The target is a bacterial PIN domain-containing protein.

Target sequence: MGTVRKVVIVFLDANILFSAALGGESFSLLWDLAQQGKIILLSSPYCMIEARRNIERKRPQALSNFEEKLSGVHSVVSRITMNFQSDLNDKDRPVFDDAIAAGVDVLLTGDVRHFGLLRKRSDLPLRVMSLRTFLLHE

Starting minibinder sequence: NYSFDDKEAQRRVRALIRRFRRKKKLTKSQEQVMRIIFQKRLERTGSIEKALENVVNVFGVAQ

Backbone model:
């Protein structure tokens, strides 16, 4: 039980899932942390479907690696509405709502600018960051 | 905060996991994640009910 408090719960957006399928040292390190039990990787059907669609369209050769990486990611129930006030657009709000409802510590995104003002709010129960920032500080 | 609550908390999360298992196929990894999510929320809030709710929020209601 002593290690449970140290486990970081991380939500991956569609851009992170897409980039992970393409590979790279940063993504290998992220999945290694999950295999070591230091983090838990979550995402939603919304993000997984969007990432898969983009891989099928743009990088079909990466599909098998995508599915392999996805086996290390736990799917959460998608939420339609949340209590937090935000000016997120219709594409980003379902991602944020799912992460909040899941109670994650960190929302990883490939486009932190879309979540810009939310990153600065101290009243949020999660932190929004890039993969680079996460790996440097976690 | 844990002495009596630990025994009841473990009973409650086991019961919830059993209900999920009856309704849908669970991997051992999924059960482990349920236990971790439950425990982290319990430690943060001191509430078994909020911790159970968090597991349901992540994994849904088994139908």
């Amino acid at each position: 039980m002593g290690t449970v408090r140290k486990v970081v719960i991380v939500f991956l957006d569609a851009n992170i899932l897409f980039s992970a399928a393409l590979g790279g040292e940063s993504f290998s390190l992220l999945w290694d942390l999950a295999q070591q039990g230091k983090i838990i990787l979550l995402s939603s059907p919304y993000c997984m479907i969007e990432a898969r669609r983009n891989i099928e369209r743009k990088r079909p050769q990466a599909l098998s690696n995508f599915e392999e990486k996805l086996s290390g990611v736990h799917s959460v129930v998608s939420r339609i509405t949340m209590n937090f006030q935000s000016d997120l657009n219709d594409k980003d709000r379902p991602v944020f709502d799912d992460a909040i409802a899941a109670g994650v510590d960190v929302l990883l995104t490939g486009d932190v600018r879309h979540f810009g003002l939310l990153r600065k709010r101290s009243d949020l129960p999660l932190r929004v960051m890039s993969l680079r920032t996460f790996l440097l500080h976690e | 905060n844990y002495s009596f609550d630990d025994k009841e908390a473990q009973r409650r999360v086991r019961a919830l996991i059993r209900r999920f298992r009856r309704k849908k196929k669970l991997t051992k990894s999924q059960e482990q994640v349920m236990r971790i999510i439950f425990q982290k929320r319990l430690e943060r809030t001191g509430s078994i009910e909020k911790a159970l709710e968090n597991v349901v929020n992540v994994f849904g209601v088994a139908q």

All structures and binding outcomes described here come from computational prediction, not from measurement.

The first round pairs V33D with R41L, and computed binding goes down sharply. In the parent, the binder's Val33, on helix 2, rests against the target's Ile40 and His74, while Arg41 only grazes the target's Gly103. The mutant cannot be placed reliably, but a carboxylate against Ile40 is a plausible liability.

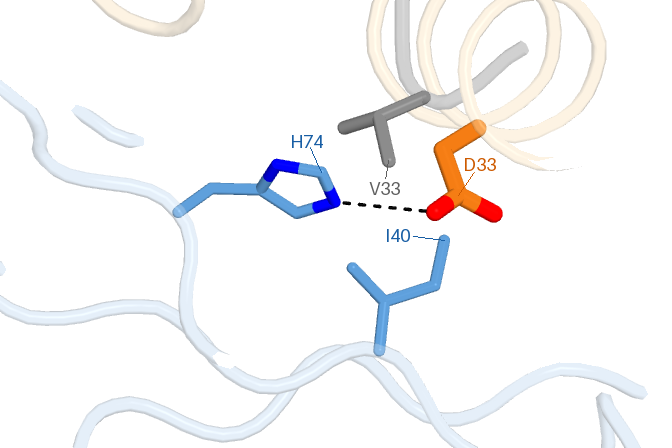
V33D beside the target's Ile40 and His74, with the old side chain gray, the new one orange and target residues blue. The close-ups each come from a single predicted structure, whose polar contacts are dashed; the discussion ignores those that don't recur across predictions.

With E43R and F59Q, predicted binding goes down, again without a reliable placement. The binder's Glu43 lies against the target's Arg5, so an arginine here could bring two positive charges together. Phe59, on helix 3, hardly reaches the target's Val77.

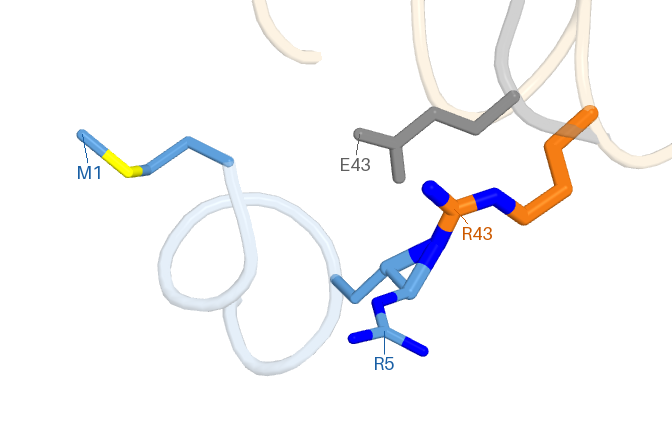
E43R with the target's Met1 and Arg5.

I36E and V58I also send computed binding down, leaving the docking uncertain. The binder's Ile36 covers the target's Val7 and Ile40, a greasy surface unlikely to welcome glutamate. Val58 meets the target's Val76 and Ala102 and forms a main-chain hydrogen bond with Val77, an arrangement that extra bulk might disturb.

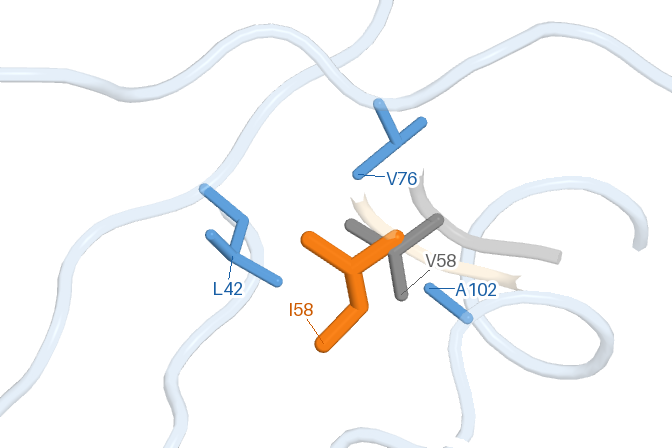
V58I with the target's Leu42, Val76 and Ala102.

Next come Q32R and I36V, and computed binding goes up. Gln32 had no lasting contact, whereas Arg32 lies against the target's Gly37 and hydrogen-bonds to its backbone. Val36 keeps the contacts with Val7 and Ile40 despite being smaller. The new hydrogen bond is an appealing explanation, though either mutation could contribute. This design becomes the parent.

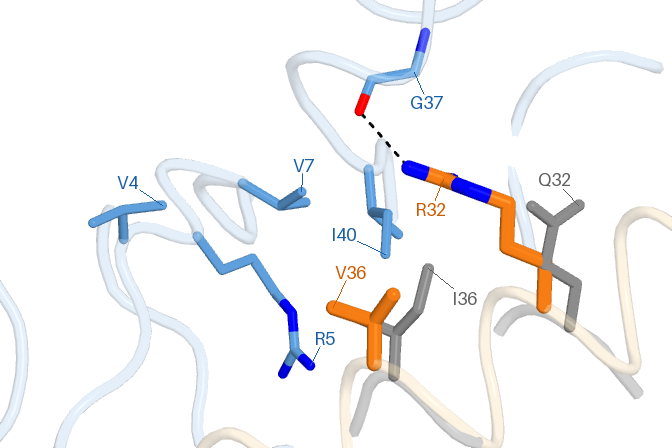
I36V and Q32R with the target's Val4, Arg5, Val7, Gly37 and Ile40.

Combining the reversion R32Q with R44Q brings predicted binding down. Gln32 gives up the hold on Gly37, and Gln44 only brushes the target's Asp105, with which Arg44 formed a salt bridge. Both losses could matter.

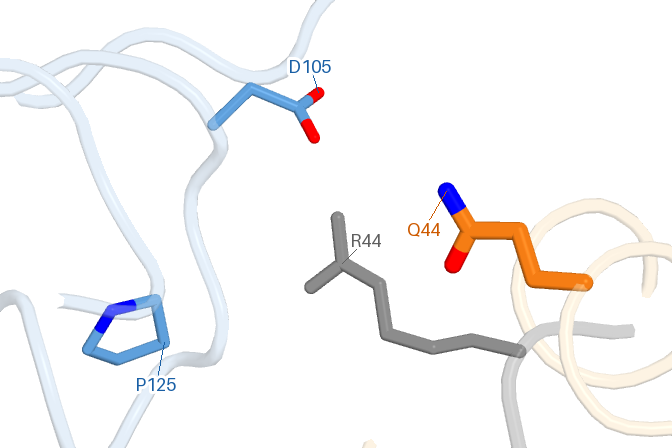
R44Q with the target's Asp105 and Pro125.

For K25P with N54V, computed binding goes down. Neither lysine nor proline at loop position 25 engages the target. On helix 3, Asn54 hydrogen-bonds to the backbone of the target's Ala102, which a valine side chain cannot do. The binder's Asn57 also loses its bond to the Ala101 backbone, so the cost may lie along this polar edge.

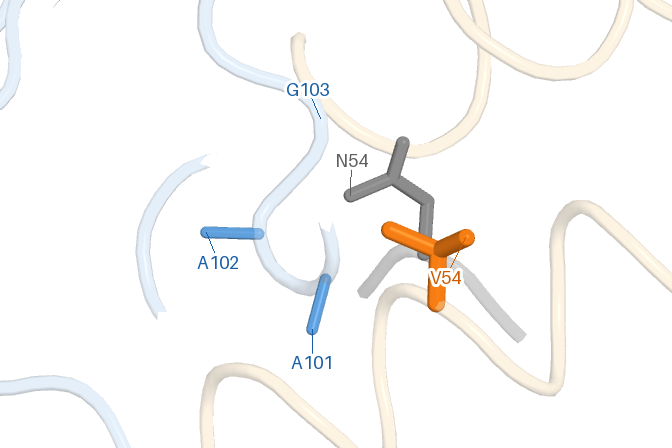
N54V with the target's Ala101, Ala102 and Gly103.

The following round introduces I37L and Q39Y, and predicted binding goes up. Leu37 settles against the target's Ile9, which Ile37 scarcely reached, and Val36 now meets Ile9 too. Gln39 has no persistent contact in the parent, but the tyrosine ring lies against the target's Met1 and Val4. The wider hydrophobic coverage seems to outweigh the loss of Asn54's hydrogen bond, and both mutations are carried forward.

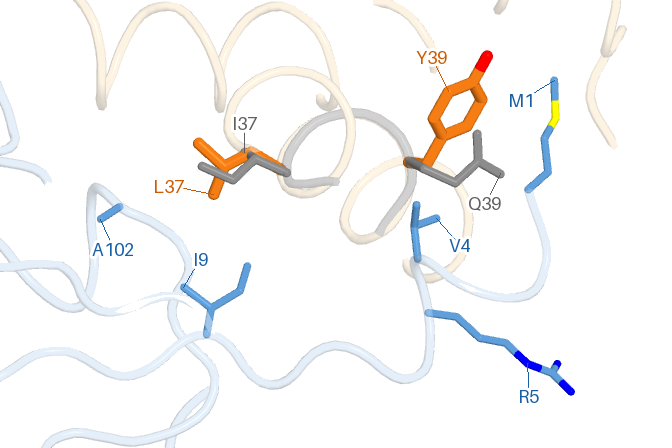
Q39Y and I37L with the target's Met1, Val4, Arg5, Ile9 and Ala102.

V36I and Y39N together take computed binding down. Ile36 retains the target's Val4, Val7 and Ile40 but misses Ile9, and Asn39 loses Met1 and only skims Val4. Asn54 recovers its hydrogen bond and Asn57 gains contact with Ala101, which apparently does not make up for the thinner packing on helix 2.

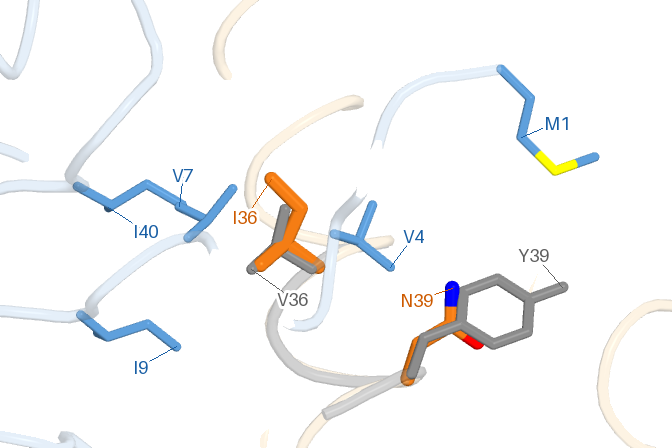
V36I and Y39N with the target's Met1, Val4, Val7, Ile9 and Ile40.

When V33I is paired with E43D, computed binding goes up. In this parent Val33 reaches only the target's Ile40, and the longer isoleucine adds His74. Asp43 preserves the salt bridge that Glu43 makes with the target's Arg5, while the binder's Tyr39 and Lys40 now also lie against that arginine. The shorter acid may draw Arg5 closer, but its share cannot be separated from that of Ile33. This is the new parent.

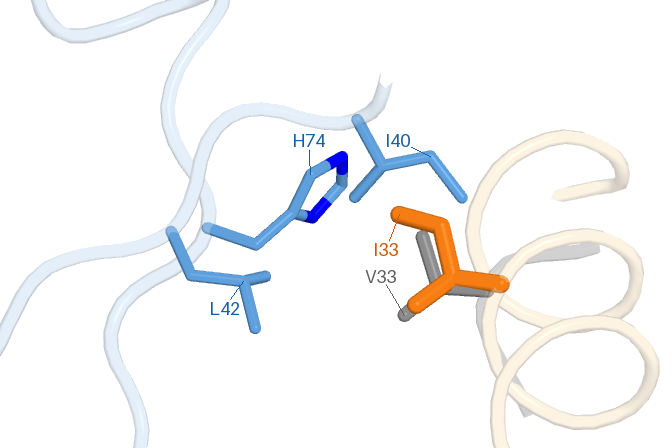
V33I with the target's Ile40, Leu42 and His74.

Q10Y with I33W drives predicted binding steeply down. On helix 1, Tyr10 loses the contact Gln10 had with the target's Met1. Trp33 touches more than isoleucine did, adding the target's Leu42 and Val76, but the binder shifts. Although Lys40 gains packing against Asp105, it leaves Arg5, Tyr39 leaves Met1, and Asn57 loses its bond to Ala101. The indole may be too large to fit without displacing the rest.

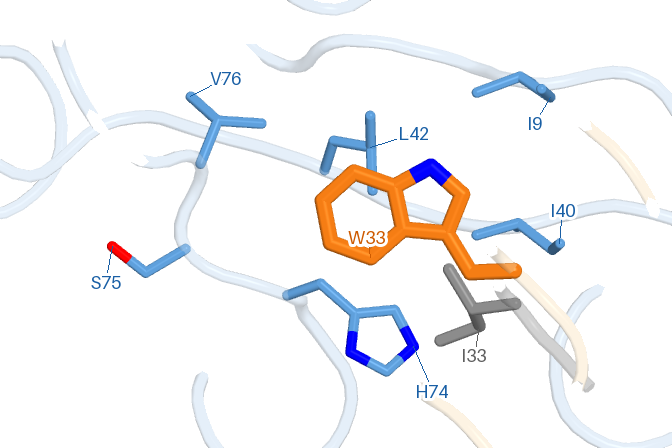
I33W with the target's Ile9, Ile40, Leu42, His74, Ser75 and Val76.

After R44E and F59M, computed binding is far down. Arg44 by now only skirts the target's Gly103, Val104 and Pro125, but glutamate puts a negative charge near Asp105, where repulsion is likely. Met59 picks up the target's His74, while the Lys40 contact with Arg5 and the Asn57 bond to Ala101 disappear.

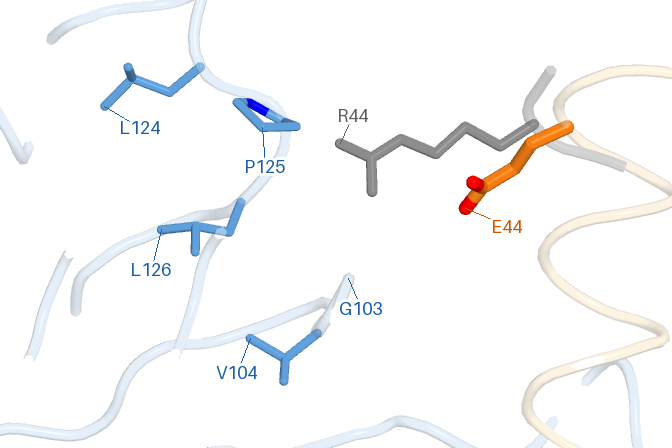
R44E with the target's Gly103, Val104, Leu124, Pro125 and Leu126.

Two conservative mutations, K40R and V58L, push predicted binding a long way down. Arg40 keeps lysine's salt bridge to the target's Asp105, its hydrogen bond to the Val7 backbone and its contact with Ile9, but no longer packs against Arg5 or Val7. Leu58 still meets Val76 and Ala102, yet loses the main-chain bond to Val77. Asn57 trades its Ala101 bond for contact with the target's Ile80. Shape seems to matter here as well as chemical class.

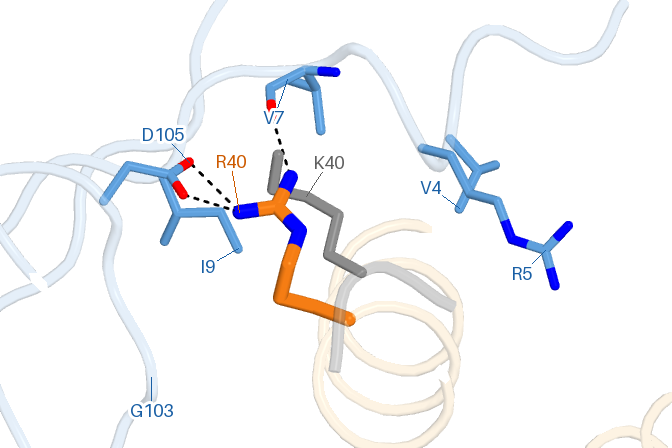
K40R with the target's Val4, Arg5, Val7, Ile9, Gly103 and Asp105.

With I33M and R41S, computed binding goes down. Met33 contacts the same Ile40 and His74 as isoleucine, and position 41 stays clear of the target. Further along, Tyr39 loses Met1 and Lys40 loses Arg5. A flexible methionine may seat the helix less firmly, or serine may weaken the helix itself.

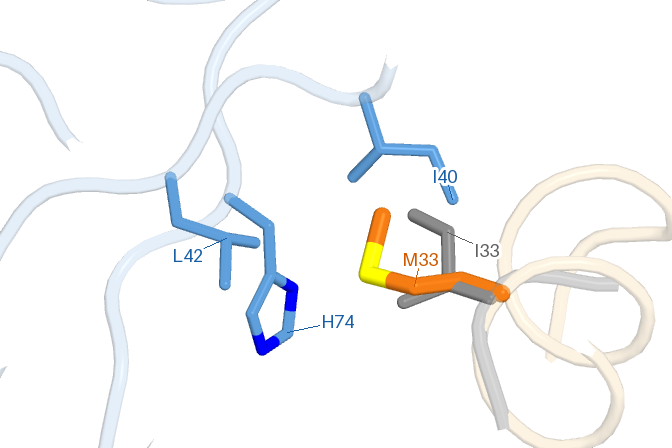
I33M with the target's Ile40, Leu42 and His74.

R41M and F59L send predicted binding markedly down. Neither residue at 41 has a stable target contact, and Leu59, like Phe59, only grazes Val77. The binder's Ser29 gains a hydrogen bond to His74 as Asn57 loses its bond to Ala101. These contacts do not explain so large a drop.

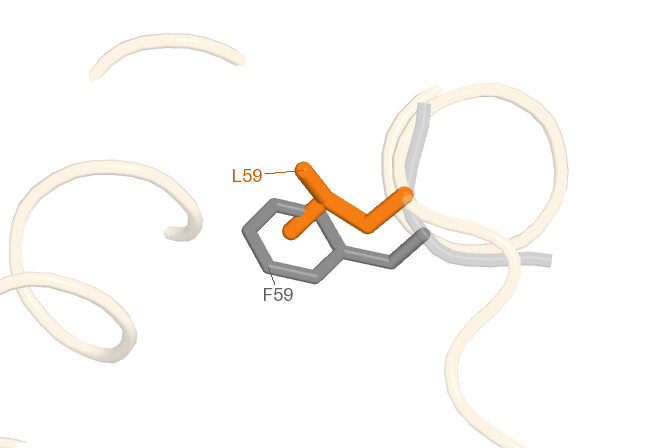
F59L, with no target residue near enough to be drawn.

For Q30N with G60N, computed binding again goes down sharply. Position 30 remains at the fringe of the target's His74. Asn60, in the loop after helix 3, gains packing against Val77, but Lys40 loses Arg5 and Asn57 loses its Ala101 bond. Glycine may allow a backbone geometry that positions the preceding residues.

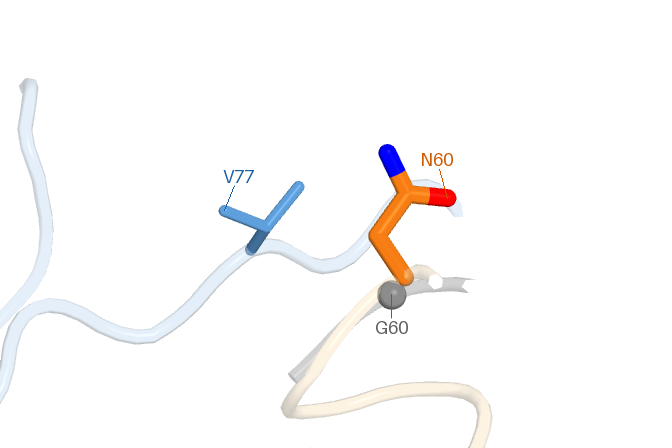
G60N with the target's Val77.

A round with L37F and E53A brings predicted binding down. Phe37 keeps the target's Ile9 and adds Leu42 and Ala102, while position 53 stays out of contact. Nothing in the contacts accounts for the decline, though the ring may crowd the site or Glu53 may help stabilize the binder.

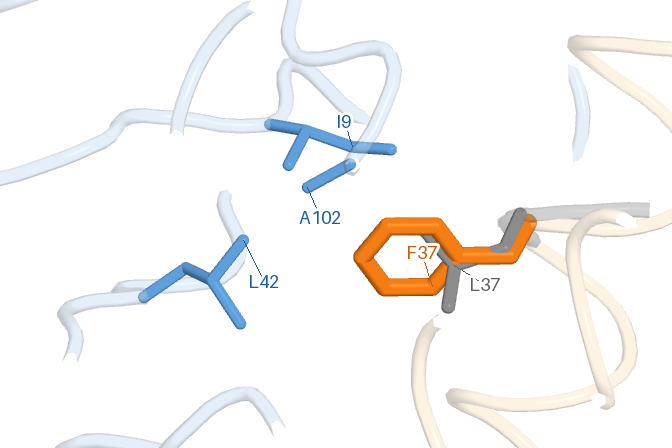
L37F with the target's Ile9, Leu42 and Ala102.

The best design is therefore the parent carrying Q32R, V33I, I36V, I37L, Q39Y and E43D. Its computed binding is far above that of the start, and its interface is predicted with confidence.

Final sequence: NYSFDDKEAQRRVRALIRRFRRKKKLTKSQERIMRVLFYKRLDRTGSIEKALENVVNVFGVAQ

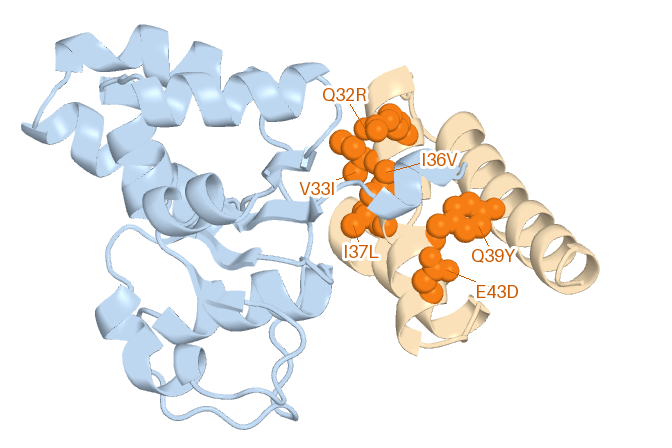
The final complex, with the target pale blue, the binder pale orange and side chains that differ from the start as orange spheres.

Bearing in mind that mutations always came in pairs, the predictions favor a helix 2 that covers the target's Val4, Val7, Ile9 and Ile40 with modest aliphatic side chains: Ile33, Val36 and Leu37. An aromatic at binder position 39 extends that coverage to Met1 and Arg5. Around this core they favor arginine at 32 for the Gly37 backbone, lysine at 40 for Asp105 and the Val7 backbone, and an acid at 43 for Arg5. On helix 3, Val58 fits against Val76 and Ala102 while bonding to the Val77 main chain, and Asn57 bonds to the backbones of Ser78 and Ala101. Gln10 adds a contact with Met1 from helix 1.

The predictions argue against acids at binder positions 33 and 36, like charges facing the target's Arg5 or Asp105, and larger side chains at 33, 37, 40 and 58, even when these touch more of the target. Arg41, Phe59 and Gly60 are best left alone too: they make little contact, yet every design that replaced one was predicted to bind less well.